Scientist: Our target is a heavy-metal-associated domain protein from Planctomycetaceae, and the binder is a nanobody.

Target: MNAALPTLRALCGVFLLTAATTASAAPESPATTAAPAATVITVGEMCGGCVKRIEATLNPVDGIAKVRCDIQKKTVTVWPDPQVKLSPKWLWEAMESIGKTPEKLVGPSGTFTEKPKS

Starting design: EVQLVESGGGLVQPGGSLRLSCTASGMISRIIAMGWYRQAPGNQRELAATIVSLGYTTYADSVKGRFTISRDKNTVYLQMNSLKPEDTAVYYCHLLALSRGSGLRSYWGQGTQVTVSS

The predicted pose of the binder on its target:
């Protein structure tokens, strides 16, 4: 009798404990910090070779956690390591050095359509 | 402190050649890119040539085929052949780096004058 232990619903309580743990773990890291910290750089042209150059140059850089290129949108998104602030001027000059001069850069310090001063 | 020491500028006749060099010294953990920008009187500073850590090179259209950038460790060279009066400018060494204690930084040389005149 303990079909009333279908308080399996109480096992739902166990699931609630699990859900509580999972809820606190899953949503916190990417959504709340990544969006304000990420910098999105728009370029005039993006191709597979461009992606390889950008990733090979930027991925090894200490202070950069992740780089993602989007060929259709012609964007490069750069996420810093936690508590790192990436200078928009530095990022602009990095993209110039790769041969992909930015047309627009949007990040935590604002929106730039010309090389930032800092 | 990071320092850039430039040399190789001067006066040359049209069709002549010059070789610029720039050596980076100081507390540098990683070189991301080195290169040369130039600024003619009344103009903004513009990219002439860059080389990134993996060896990819980028040239302004106006110098392709005439200028060659190369790098040996902390020294970047710009071989300038078939010089034209339009190449007259101050040439600035540029370093994109991770420096110890300062993080991701860009550095500029004091500039060296190149004058192409008959």
């Amino acid at each position: 009798m303990n079909a009333a232990l279908p308080t399996l619903r109480a096992l739902c309580g166990v699931f609630l404990l699990t859900a509580a743990t999972t809820a606190s773990a899953a949503p916190e890291s990417p959504a709340t910090t990544a969006a304000p910290a990420a910098t999105v750089i728009t370029v005039g042209e993006m191709c597979g070779g461009c992606v390889k150059r950008i990733e090979a140059t930027l991925n090894p850089v200490d202070g950069i956690a992740k780089v993602r290129c989007d060929i259709q949108k012609k964007t490069v998104t750069v996420w810093p390591d936690p508590q790192v602030k990436l200078s928009p001027k530095w990022l602009w000059e990095a993209m110039e050095s790769i041969g992909k001069t930015p047309e627009k850069l949007v990040g935590p310090s604002g929106t730039f359509t010309e090389k930032p001063k800092s | 402190e990071v320092q850039l020491v430039e040399s190789g500028g001067g006066l040359v006749q049209p069709g002549g050649s010059l070789r610029l060099s720039c050596t980076a010294s100081g507390m540098i953990s990683r070189i991301i890119a080195m290169g040369w920008y130039r600024q003619a009187p009344g103009n903004q500073r513009e990219l002439a040539a860059t080389i990134v850590s993996l060896g990819y090179t980028t040239y302004a259209d106006s110098v392709k085929g005439r200028f060659t950038i190369s790098r040996d460790k902390n020294t970047v060279y710009l071989q300038m052949n078939s010089l034209k009066p339009e190449d007259t400018a101050v040439y600035y060494c540029h370093l994109l780096a991770l420096s110890r204690g300062s993080g991701l930084r860009s550095y500029w040389g004091q500039g060296t004058q190149v004058t192409v005149s008959s």

How does it sit?

Colleague: Every structure and binding effect here is computed, with nothing measured. Numbering runs sequentially along each chain, without an antibody scheme. The binder's CDR2 lies across the target's R53, A56, T57 and S97 to G99. CDR3 covers the target's V61, D62, W90 and A94 and hydrogen-bonds to its E93. Framework Y37 bonds to the target's E96.

Scientist: Is binding gained or reduced with V52Y in CDR2 and L98K in CDR3?

Colleague: Sharply reduced, by prediction. Valine fits against the target's T57, S97 and I98, and leucine against its D62, but the variant has no reliable placement. Tyrosine may be too bulky, though either replacement could be responsible.

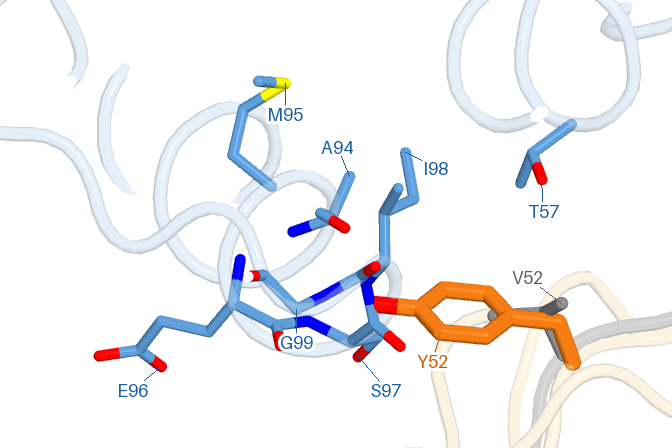
V52Y laid onto the parent's pose near target T57, S97 and I98, with the old side chain gray, the new one orange and target residues blue. These views use one predicted model apiece and draw its polar contacts as dashes; only those that persist from model to model count as bonds in the text.

Scientist: What happens to affinity with H94D and L96M in CDR3?

Colleague: Predicted affinity falls steeply, and the pose becomes uncertain. Histidine bonds to the target's E93, which aspartate would probably repel. Methionine also changes the shape resting on the target's W90, E93 and A94.

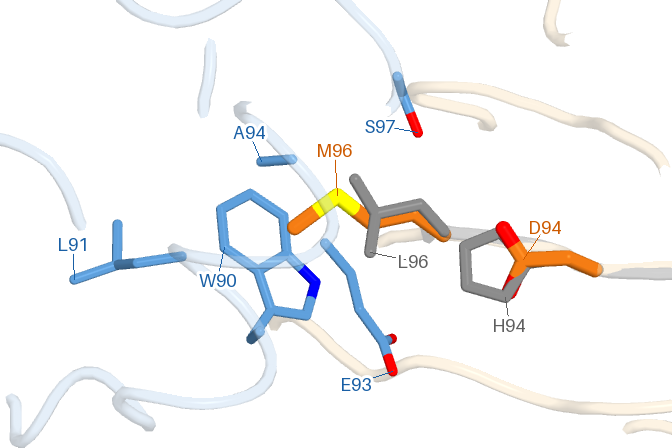
H94D and L96M laid onto the parent's pose near target W90, E93 and A94.

Scientist: Were the binder to carry V52T and Y56F in CDR2, how would it fare?

Colleague: Likely better, and this becomes the parent. Threonine only grazes the target's S97, making less contact than valine, while phenylalanine keeps tyrosine's place against R53. Elsewhere, binder L47 meets target E96, and binder T58 bonds to the backbone of target G99. The gain may come from the binder settling differently.

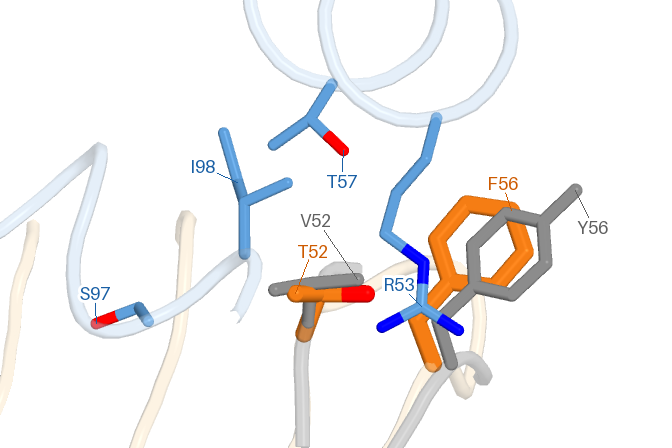
V52T and Y56F beside target R53, T57, S97 and I98.

Scientist: Do T52V and L98F gain or reduce binding?

Colleague: They greatly reduce predicted binding. The light touch on the target's S97 and the contact with its D62 give way to an unsettled pose. Valine is tolerated in the starting design, so the old contacts offer no clear explanation.

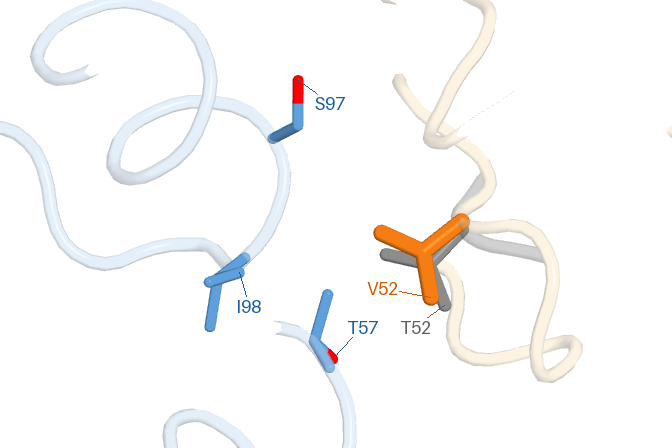
T52V near target T57, S97 and I98.

Scientist: What do A97G and L104I in CDR3 do to affinity?

Colleague: It is predicted to drop a long way. Glycine brushes the target's W90 as alanine does, and isoleucine keeps leucine's contacts with V61 and W90. However, binder L47 loses target E96, and binder T58 and H94 lose bonds to target G99 and E93. A looser or reshaped loop may shift the whole binder.

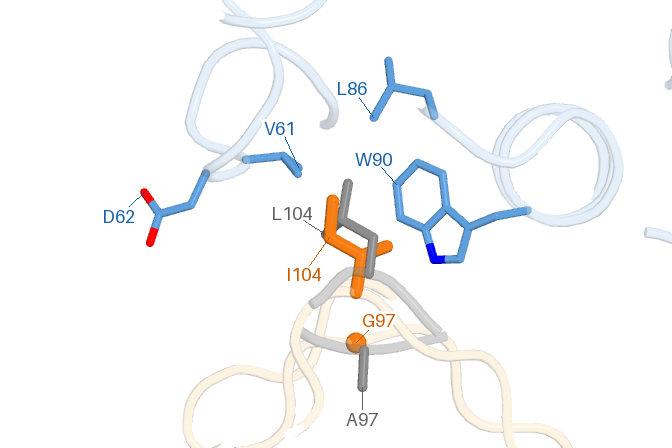
A97G and L104I beside target V61 and W90.

Scientist: How would it fare with I32V in CDR1, L54A in CDR2, and A97D and L104M?

Colleague: Likely worse than the parent. Valine sits more closely on the target's W90, position 97 gains a backbone bond to it, and methionine leaves V61 to reach I64, L86 and S87. Alanine keeps little of leucine's contact with target A56. Despite the added contacts, placing a charge beside a largely nonpolar patch may be costly.

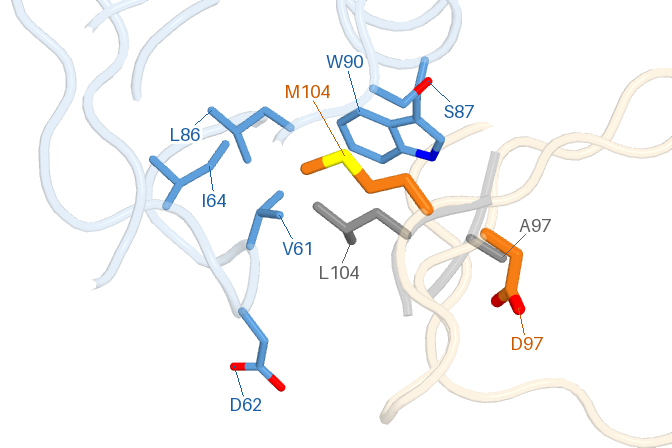
A97D and L104M near target I64, L86, S87 and W90.

Scientist: Is binding gained or reduced with R30F in CDR1, plus L96Y, A97L and L98Y?

Colleague: Heavily reduced in the prediction, with no dependable pose. Phenylalanine cannot make arginine's bond to the backbone of target P60. Three larger neighbors may also crowd the target's surface around W90 and D62.

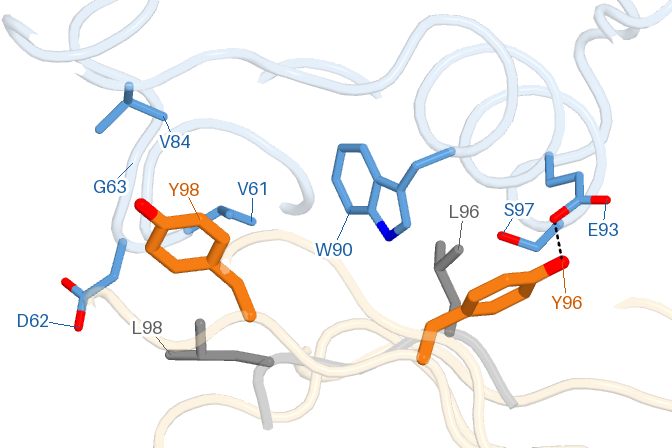
L96Y and L98Y near target D62, W90 and E93.

Scientist: What happens to affinity with I32F, L54R, F56T and, in CDR3, R105L?

Colleague: Computed affinity plunges, and the binder's position is unclear. In the parent, these residues respectively skim the target's V61, meet A56, lie against R53 and bond through the backbone to W90. Removing the ring from target R53 while adding a positive charge nearby could hurt, but nothing isolates that.

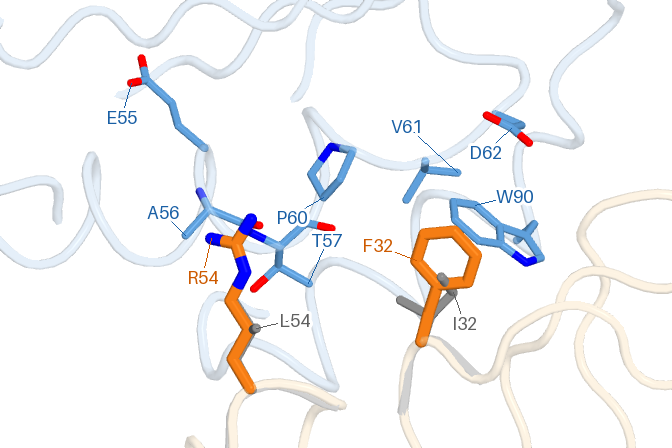
I32F and L54R laid onto the parent's pose near target A56, T57 and V61.

Scientist: And how would R30K with L104M compare?

Colleague: Likely better, so both carry forward. Lysine gives up arginine's bond and scarcely meets the target's P60. Methionine trades target V61 for I64 and L86 while keeping W90, so its flexible, nonpolar chain seems to suit that patch. Binder L98 moves from target D62 to V61, and binder I32 and A97 engage W90. Since L104M also appears in a losing step, its company matters.

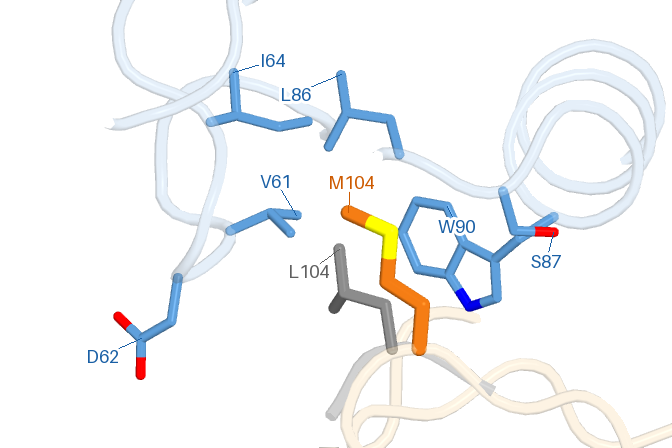
L104M beside target I64, L86 and W90.

Scientist: Do we gain or lose binding with K30R, L96P, L98I and M104R?

Colleague: We are predicted to lose a great deal, and no convincing pose emerges. R30 is tolerated in earlier parents. Likelier culprits are proline constraining the loop at the target's W90 and A94, and arginine bringing charge to its I64 and L86. Isoleucine also alters the fit at target V61.

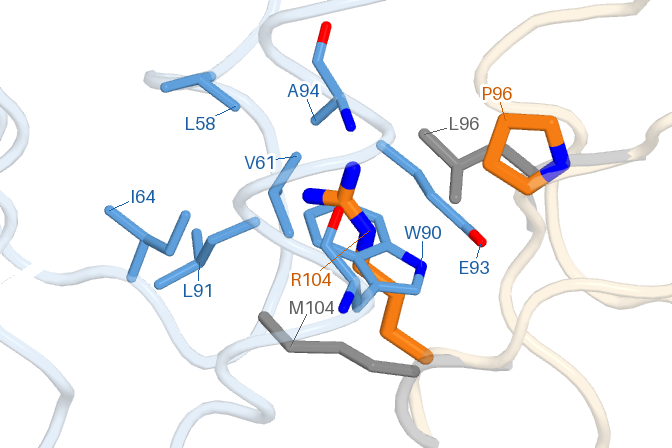
L96P and M104R laid onto the parent's pose near target I64, W90 and A94.

Scientist: What happens to affinity with I32V, L54A, A97F and L98F?

Colleague: Predicted affinity rises, giving a new parent. Valine adds the target's V61 to its W90 contact, alanine stays on A56, and F97 keeps the backbone bond to W90. F98 leaves W90 and spreads across target V61, D62, G63 and V84, a surface that seems to suit a flat ring here. Binder T52 also bonds to target T57. I32V, L54A and L98F have each appeared in losing steps, so the credit belongs to the combination.

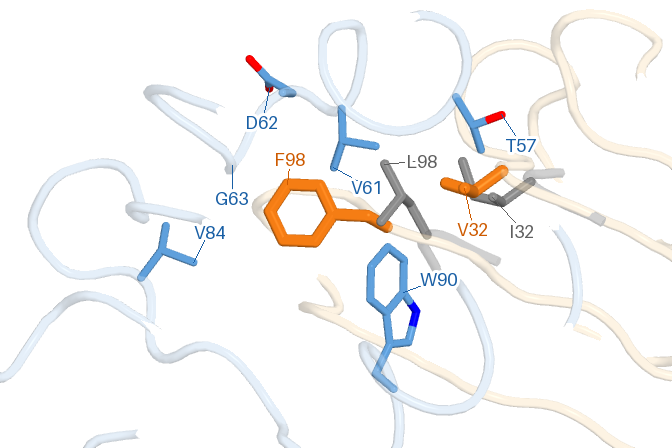
I32V and L98F near target V61, D62, G63, V84 and W90.

Scientist: Were it to carry F97Y and R100D in CDR3, how would it do?

Colleague: Likely far worse. Tyrosine preserves the backbone bond to the target's W90. But arginine forms salt bridges with target D62 and D81, whereas aspartate puts a negative charge close to D62. Repulsion is the probable cause, and binder V32, T52 and A54 lose contacts too.

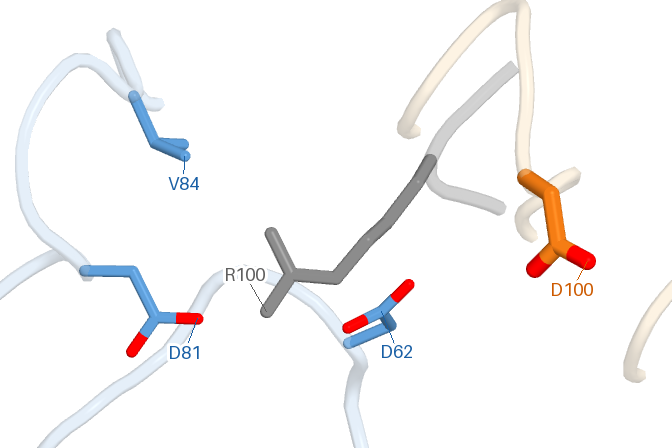
R100D beside target D62, D81 and V84.

Scientist: Is binding gained or reduced with F56V, L96P, F97I and R100K?

Colleague: Strongly reduced, as modelled, leaving the pose in doubt. Valine removes the ring against the target's R53, and proline and isoleucine may distort the backbone beside W90. Lysine keeps the charge facing target D62 and D81, though with fewer ways to hydrogen-bond. Their effects can't be separated.

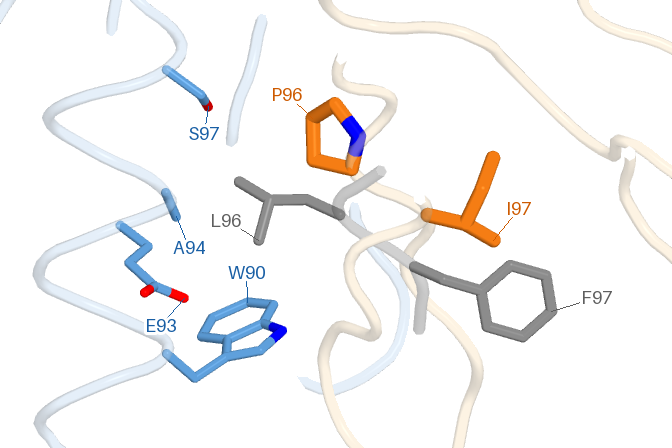
L96P and F97I near target W90, E93 and A94.

Scientist: How does affinity respond to T50V and S53D in CDR2?

Colleague: It is expected to fall sharply, with no trustworthy placement. Threonine bonds to the backbone of target S97, and valine has a similar shape without the hydroxyl. That loss may matter, as may a new charge where serine skims target T57.

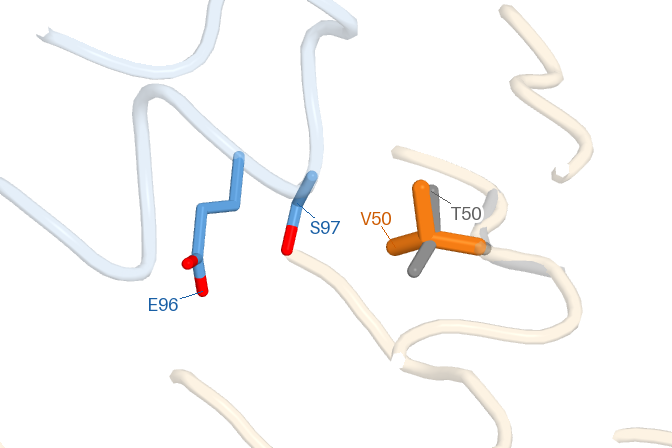
T50V laid onto the parent's pose near target E96 and S97.

Scientist: How would it fare with T58L in CDR2, plus L96R, F97L and S106Y in CDR3?

Colleague: Likely much worse, and the pose is unresolved. Leucine cannot reproduce threonine's hydrogen bonds around the target's R53 and S97 to G99. Tyrosine may be too large for serine's bond to target E93, and arginine brings charge against W90 and A94. Position 97 touches through its backbone, so its part is unclear.

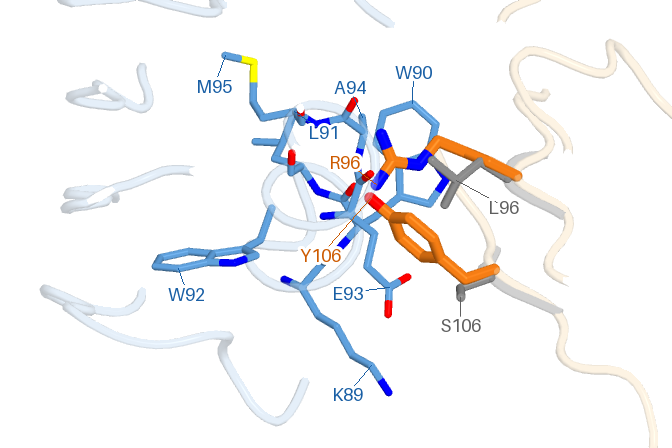
L96R and S106Y laid onto the parent's pose near target W90, E93 and A94.

Scientist: Do L96Y and F98I gain or reduce binding?

Colleague: The prediction is a large reduction, without a settled pose. Tyrosine may not fit leucine's space at the target's W90 and A94, while isoleucine probably covers less of V61, G63 and V84 than the ring does.

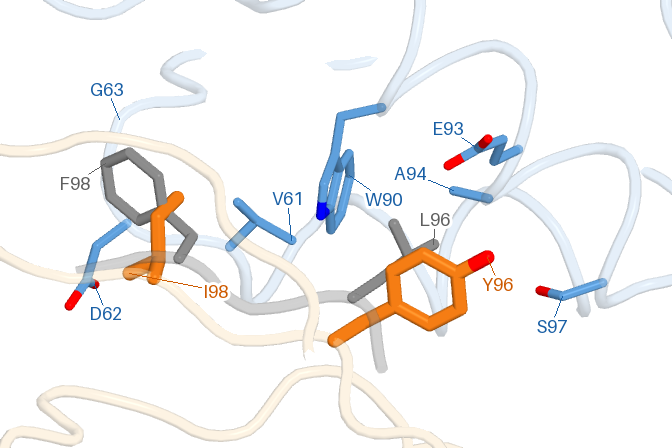
L96Y and F98I near target V61, G63, W90 and A94.

Scientist: What happens to affinity with A33R in CDR1, plus T50V, F98D and S106E?

Colleague: Predicted affinity drops severely, and the binder can't be placed reliably. The new acids replace residues contacting the target's D62 and E93, inviting repulsion. Valine again removes the hydroxyl that bonds to target S97, and arginine adds bulk where alanine just reaches that residue.

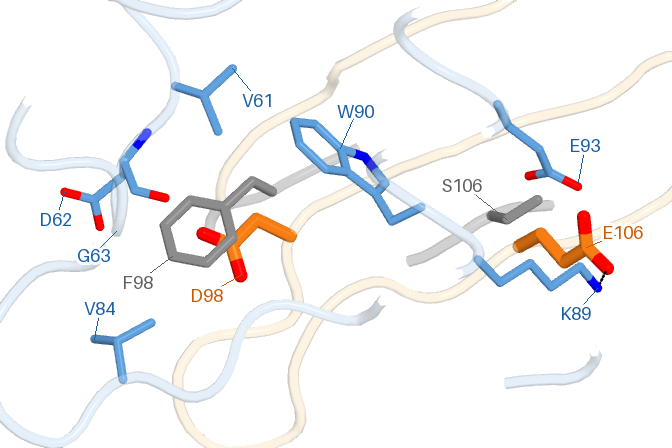
F98D and S106E near target D62, V84 and E93.

Scientist: Which design comes out best overall?

Colleague: The one carrying R30K, I32V, V52T, L54A, Y56F, A97F, L98F and L104M. It is predicted to bind far better than the start, with a confidently modelled interface.

Final design: EVQLVESGGGLVQPGGSLRLSCTASGMISKIVAMGWYRQAPGNQRELAATITSAGFTTYADSVKGRFTISRDKNTVYLQMNSLKPEDTAVYYCHLLFFSRGSGMRSYWGQGTQVTVSS

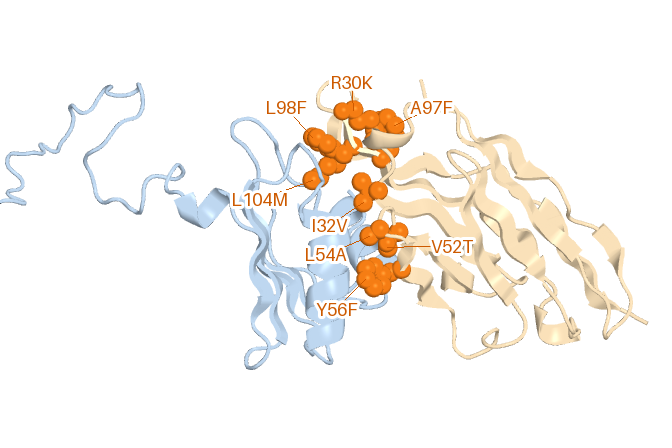
The whole final complex, with the target pale blue, the binder pale orange and side chains that differ from the start as orange spheres.

Scientist: So what does this target want from a binder?

Colleague: The predictions favor nonpolar side chains around the target's W90 and V61: binder V32, L96, F98 and M104. Every variant replacing L96 fares much worse, though always with other changes. They also favor binder R100 facing the target's acidic D62 and D81, H94 and S106 bonding to its E93, and Y37 to its E96. In CDR2, small hydroxyl-bearing residues at 50, 52 and 58 supply hydrogen bonds, with a ring at 56 against target R53.

They disfavor acids facing the target's D62 or E93, charge in the nonpolar patch, proline at binder position 96, and losing the hydroxyls at 50 and 58. Because these replacements come in groups, each preference is an inference that may depend on its neighbors.